# Substitutions in a minibinder against the ribonuclease P protein of Campylobacter majalis

The starting design was a 72-residue minibinder that laid two helices against the ribonuclease P protein component of Campylobacter majalis. All structures and binding outcomes described here were computed, and none was measured experimentally.

Target sequence: MGFESLKDSKEFSLVYKEAKKWHSDVCVLFYKPSQENKIAVVASKKVGKAVVRNKSKRLLKSAFVSIARDGLVSQGTYVMIAKGGLDNFSFVNILKSLKWSMKKLGCLR

Starting binder: NKEKEKKIKELKELLNLLIEIFIEIVEDFAEQAKETNSKKEKKKLYESIDAVTAVFTEPMEDLIKKIEKLQQ

Here is the predicted structure of the unmutated complex.
Amino acid sequence: MGFESLKDSKEFSLVYKEAKKWHSDVCVLFYKPSQENKIAVVASKKVGKAVVRNKSKRLLKSAFVSIARDGLVSQGTYVMIAKGGLDNFSFVNILKSLKWSMKKLGCLR
Amino acid sequence: NKEKEKKIKELKELLNLLIEIFIEIVEDFAEQAKETNSKKEKKKLYESIDAVTAVFTEPMEDLIKKIEKLQQ
């Protein structure tokens, strides 16, 4: 299952307004059902400097892609707000936390 | 001029929308934090509020600056 990057600011606003959301150790996950599959990971300056922010985004995006490849994820738009300290988590633990959040939102079987 | 005024109106509408969304998310997490007896869960909720606040503050500040520049 393939996901396109979400880049439009108005689409971000619609997701934040209409999405279901869940908090976890690694991110705040927003999910809005849609006929298109889109993903974004957002990391503010509170997460760290640019190198840390980019690594955090890659870790979360890689975890999501792995879950989507191995499982049944719902169609729609996913936005993840990264929390600080992701580089202190093992990838396995990032996967577990993200899977839990997706199950809580009903978007992973 | 009319184009400038239309742009200012669009930016203000977007800013108000972001503020409204931000408040709703924060109030939802804060209410959940009041209702849970778990110190670990409260901590996760307040950390989530901090993360959302940081993400929303940046575009809101950018919008405010754009509006101010156009009004000069």

The binder's first helix placed I21 against the target's helical residues S13, Y16 and K17, while I25, D28 and F29 covered a strand surface formed by the target's K21, H23, V28 and F30. The second helix ran from the target's H23, D25 and K83, across V42 and I81, to Y16, K45 and K46. Each round tested a binder substitution against the incumbent, the best design up to that point.

## 1. F56I

F56I was predicted to bind worse. In the second helix, F56 had rested against the target's Y16, whereas isoleucine kept no steady target contact. The shorter, branched side chain probably could not reach the tyrosine, and a new contact between binder E58 and target S44 did not compensate.

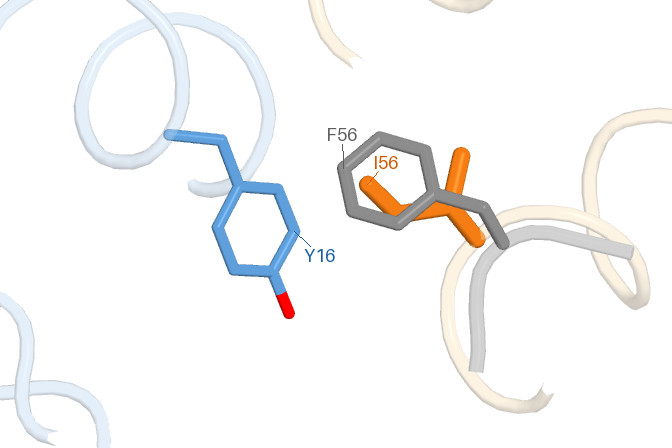
F56I near the target's Y16, with the old side chain in gray, the new one in orange and target residues in blue. These views use one predicted model apiece and draw its polar contacts as dashes; the text follows the consensus of the predictions, so the two can differ.

## 2. P59H

With P59H, predicted binding was stronger, and this design became the incumbent. Proline had made no lasting target contact, but histidine both packed against Y16 and hydrogen-bonded to it. In the first helix, binder L14 also gained contacts with the target's S9 and K10, and L18 with S13. A polar ring suits tyrosine, and removing a proline may also have relaxed the second helix.

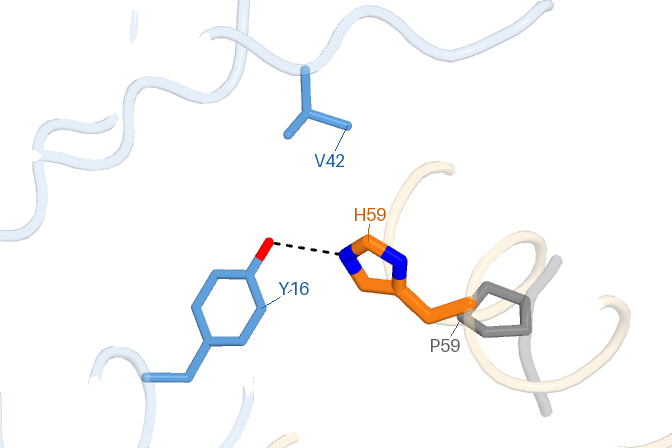
P59H with the target's Y16 and V42.

## 3. S48D

S48D made predicted binding far weaker. The serine, in the second helix, had hydrogen-bonded to the target's K83. Aspartate formed a salt bridge with K83, hydrogen-bonded to H23 and pressed against H23 and V28. However, binder F29 lost its contact with H23, and K44 lost its backbone hydrogen bond to K83 while trading packing on D25 for a salt bridge. The larger side chain seemed to disturb a close fit.

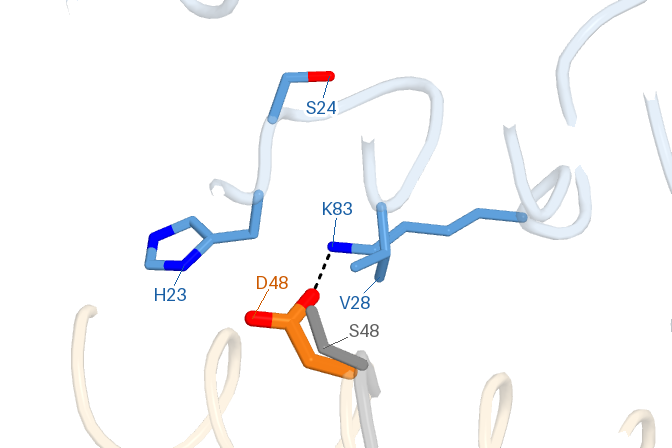
S48D among the target's H23, S24, V28 and K83.

## 4. L45I

The L45I variant was predicted to bind worse. Both side chains lay against the target's H23, but the distant contacts of binder L14 and L18 with S9, K10 and S13 disappeared. The local contacts offered no clear explanation.

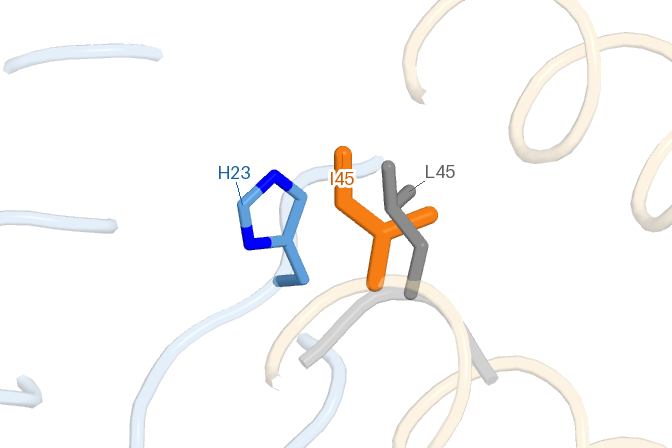
L45I beside the target's H23.

## 5. E47W

E47W left predicted binding about the same, so it was not kept. The glutamate had only grazed the target's K83. Tryptophan packed against that lysine, while binder K44 lost its packing on D25, and the extra bulk brought no net advantage.

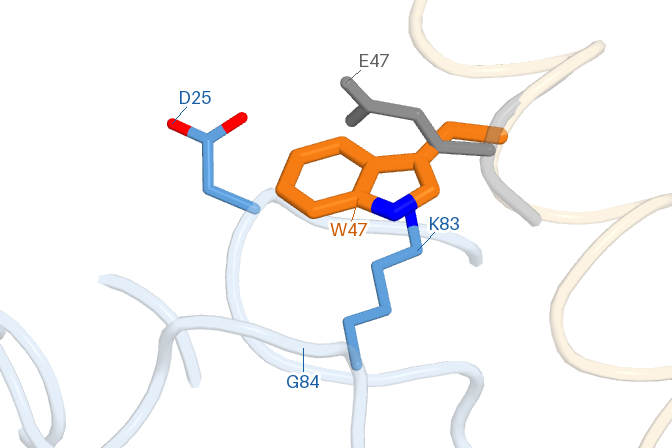
E47W with the target's D25, K83 and G84.

## 6. A54G

A54G was predicted to bind better and joined P59H in the incumbent. Alanine had leaned on the target's K46, whereas glycine only brushed S44 and K46. Other second-helix residues gained contacts: E47 formed a salt bridge with K83, A51 packed against K83, and D50 against K46. Glycine usually destabilizes a helix, but removing the methyl group may have let this one settle closer to the target.

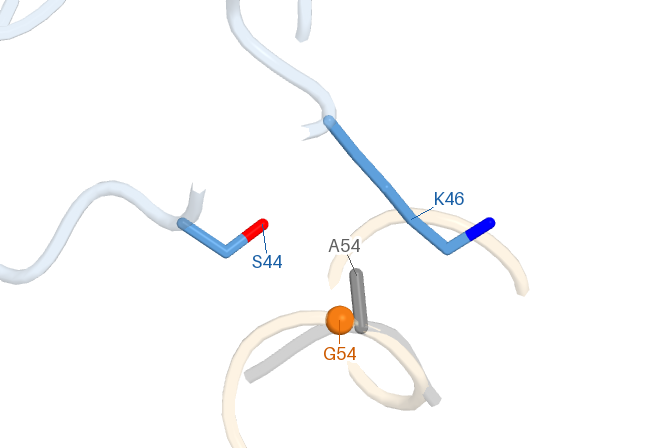
A54G next to the target's S44 and K46.

## 7. S48L

Predicted binding was far weaker with S48L. Leucine packed against the target's H23 but could not supply serine's hydrogen bond to K83. Although binder E47 gained packing on K83, the hydrogen bonds from E41 to H23 and from K44 to K83 were lost, as was A51's contact with K83. Charged and hydrophobic replacements had now both disrupted this region, suggesting that it required a small side chain.

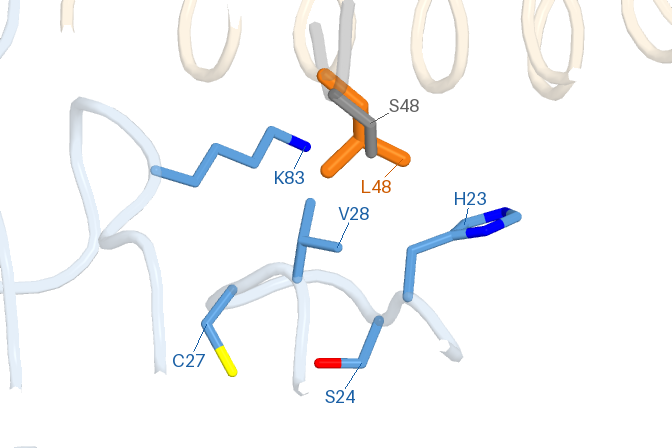
S48L among the target's H23, S24, C27, V28 and K83.

## 8. L63V

L63V made little difference to predicted binding, and the incumbent stood. Late in the second helix, leucine had scarcely reached the target's S9, and valine made no steady contact. Binder H59 gained a contact with F12, while L14 lost one with K10.

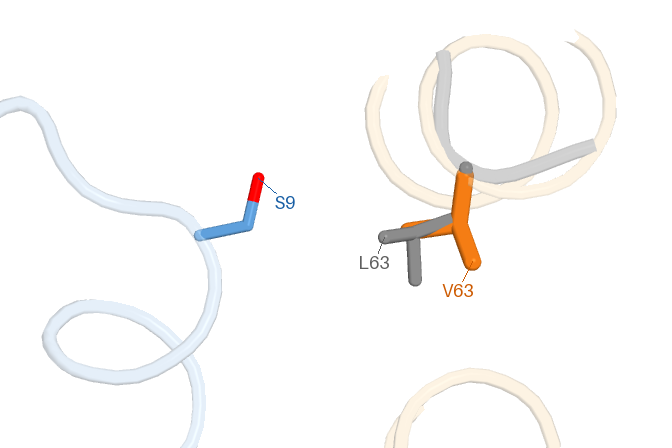
L63V near the target's S9.

## 9. D28N

D28N weakened predicted binding. The first-helix aspartate had both packed against the target's K21 and formed a salt bridge with it. Asparagine, similar in size but neutral, retained only the packing, which pointed to the negative charge as the useful feature.

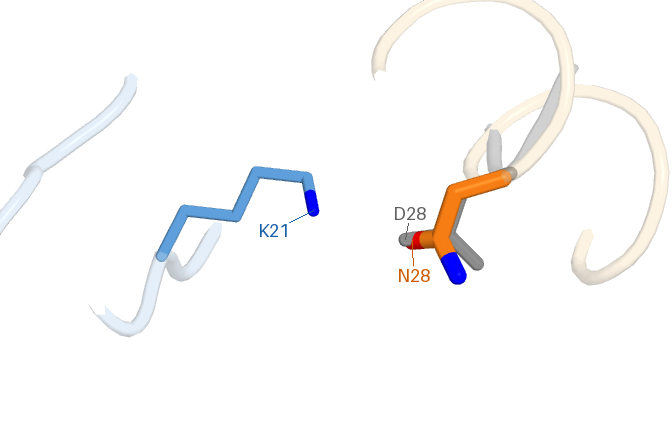
D28N beside the target's K21.

## 10. L63I

With L63I, predicted binding was essentially unchanged, and leucine stayed. Like valine, isoleucine lost the marginal contact with the target's S9. The position appeared too peripheral for these exchanges to matter.

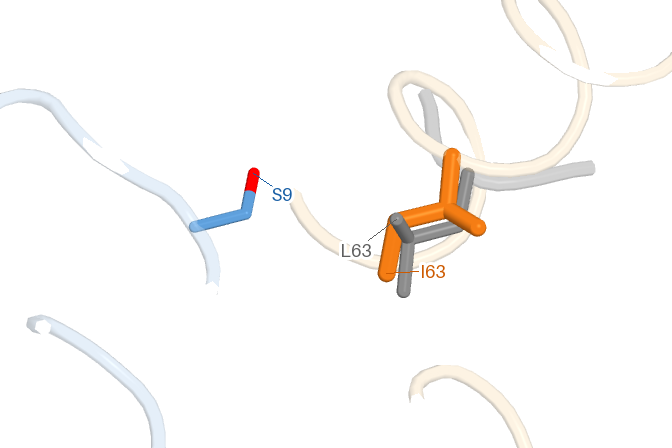
L63I near the target's S9.

## 11. L45I

L45I, now made in the incumbent carrying A54G, was again predicted to bind worse. Isoleucine still touched the target's H23, and binder S48 gained a contact there, so lost contacts did not explain the result. Isoleucine's branch near the backbone may have suited this helical site less well than leucine's shape.

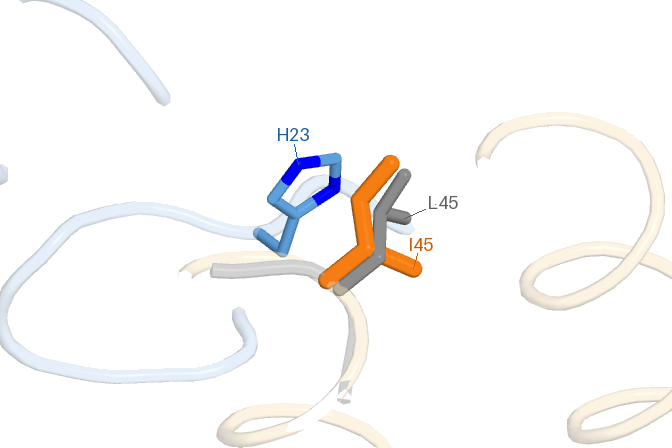
L45I with the target's H23.

## 12. V55S

Predicted binding was weaker after V55S. Valine had packed against the target's V42 and I81, two hydrophobic strand residues, whereas serine reached only I81. A smaller, polar side chain probably covered this patch poorly, and a new contact between binder H59 and target F12 did not offset the loss.

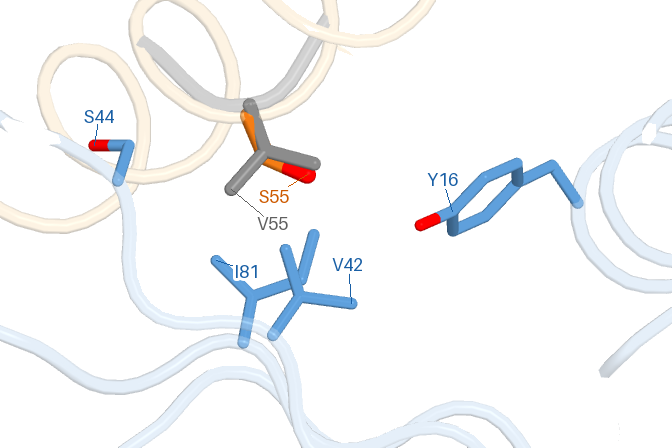
V55S with the target's Y16, V42, S44 and I81.

## 13. F56V

The F56V design was predicted to bind worse. Valine, like isoleucine earlier, lost contact with the target's Y16, although binder H59 picked up F12. Both results suggested that position 56 needed the reach or flat face of an aromatic ring.

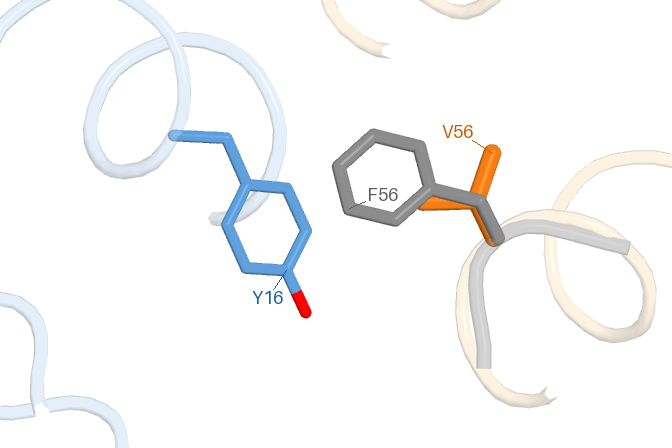
F56V near the target's Y16.

## 14. D28R

D28R was predicted to bind far worse. The variant could not be placed on the target with confidence, so its contacts were unknown. Arginine put a long, positive side chain where aspartate had paired with the target's K21. Repulsion would plausibly explain why reversing the charge cost more than neutralizing it.

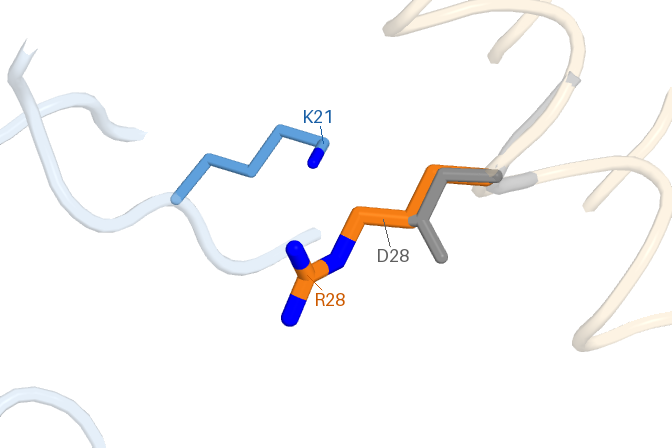
D28R beside the target's K21, with the variant overlaid on the incumbent's pose.

## 15. A51R

A51R gave far weaker predicted binding. Alanine had sat against the target's K83, and the arginine variant yielded no reliable binding arrangement. Crowding, repulsion from the lysine, or both may have been responsible.

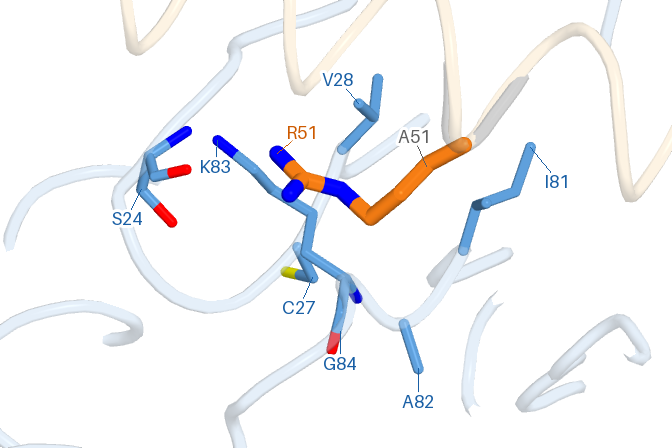
A51R, overlaid on the incumbent's pose, among the target's S24, C27, V28, I81, A82, K83 and G84.

## 16. L18F

L18F strengthened predicted binding and was carried forward with A54G and P59H. In the first helix, leucine had contacted only the target's S13, whereas phenylalanine spanned S9, S13 and Y16. Binder T53 also gained packing on K46, and H59 on F12. The broad ring probably covered successive turns of the target helix more completely.

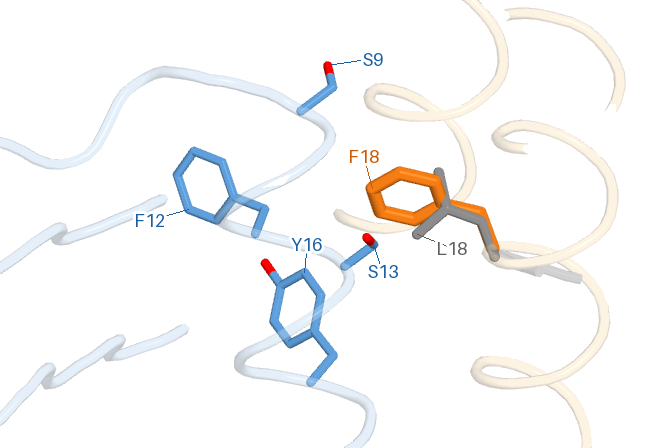
L18F with the target's S9, F12, S13 and Y16.

## 17. D50E

Predicted binding hardly moved with D50E, which was not retained. The longer glutamate still packed against the target's K46 but lost aspartate's salt bridge to it. This particular pairing therefore seemed dispensable, at least while the negative charge remained.

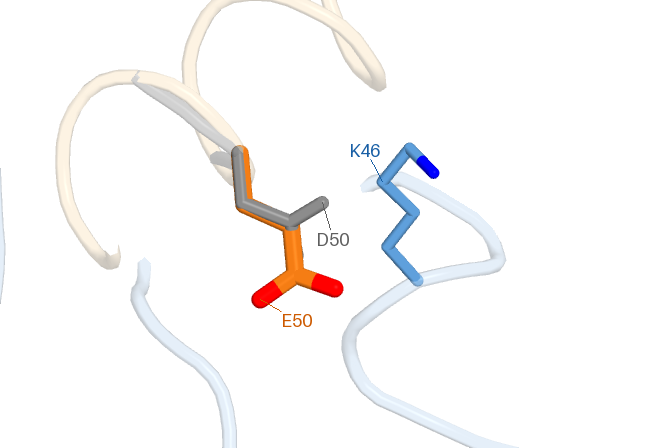
D50E beside the target's K46.

## 18. L17E

L17E was predicted to bind about as well as the incumbent, which remained in place. Glutamate replaced leucine's packing on the target's S13 with a hydrogen bond, while binder E24 lost a salt bridge to K17. This first-helix site apparently tolerated either kind of side chain.

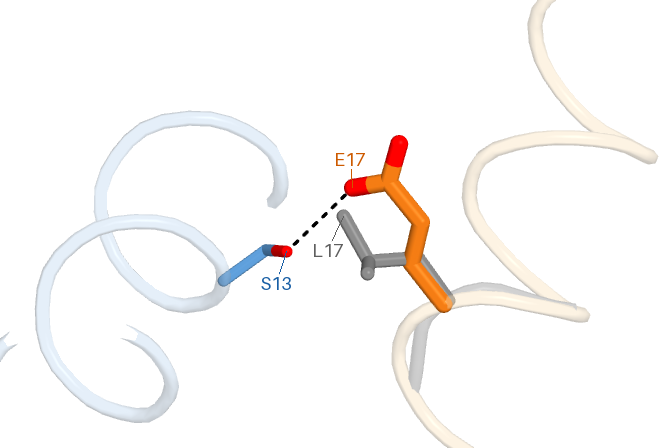
L17E beside the target's S13.

## What the predictions favored

The best design overall was L18F/A54G/P59H. It was predicted to bind far better than the starting design, with a confidently modelled interface.

Final binder: NKEKEKKIKELKELLNLFIEIFIEIVEDFAEQAKETNSKKEKKKLYESIDAVTGVFTEHMEDLIKKIEKLQQ

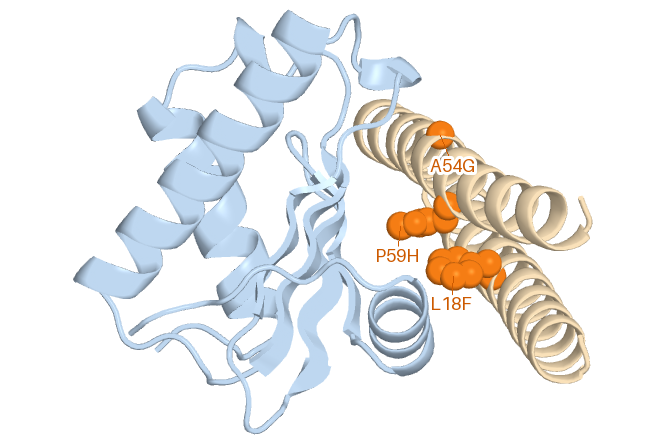
The final complex, with the target in pale blue, the binder in pale orange and side chains that differ from the start as orange spheres.

The predictions favored rings around the target's Y16. Binder F18 and F56 packed against it, and H59 added both packing and a hydrogen bond. On the neighbouring strands, they favored hydrophobic V55 over V42 and I81, and leucine rather than isoleucine at position 45 against H23. Binder I21, I25 and F29 supplied further hydrophobic contacts, although they were never varied.

Opposite the target's K21, the predictions favored the negative charge of D28. Along the second helix they favored small residues: S48 hydrogen-bonding to K83, A51 beside that lysine, and G54 near S44 and K46. Binder positions 17, 47, 50 and 63 tolerated the replacements tried. The changes to avoid, by these predictions, were added bulk at 48, arginine at 51, a neutral or positive residue at 28, a small polar residue at 55, and loss of the ring at 56.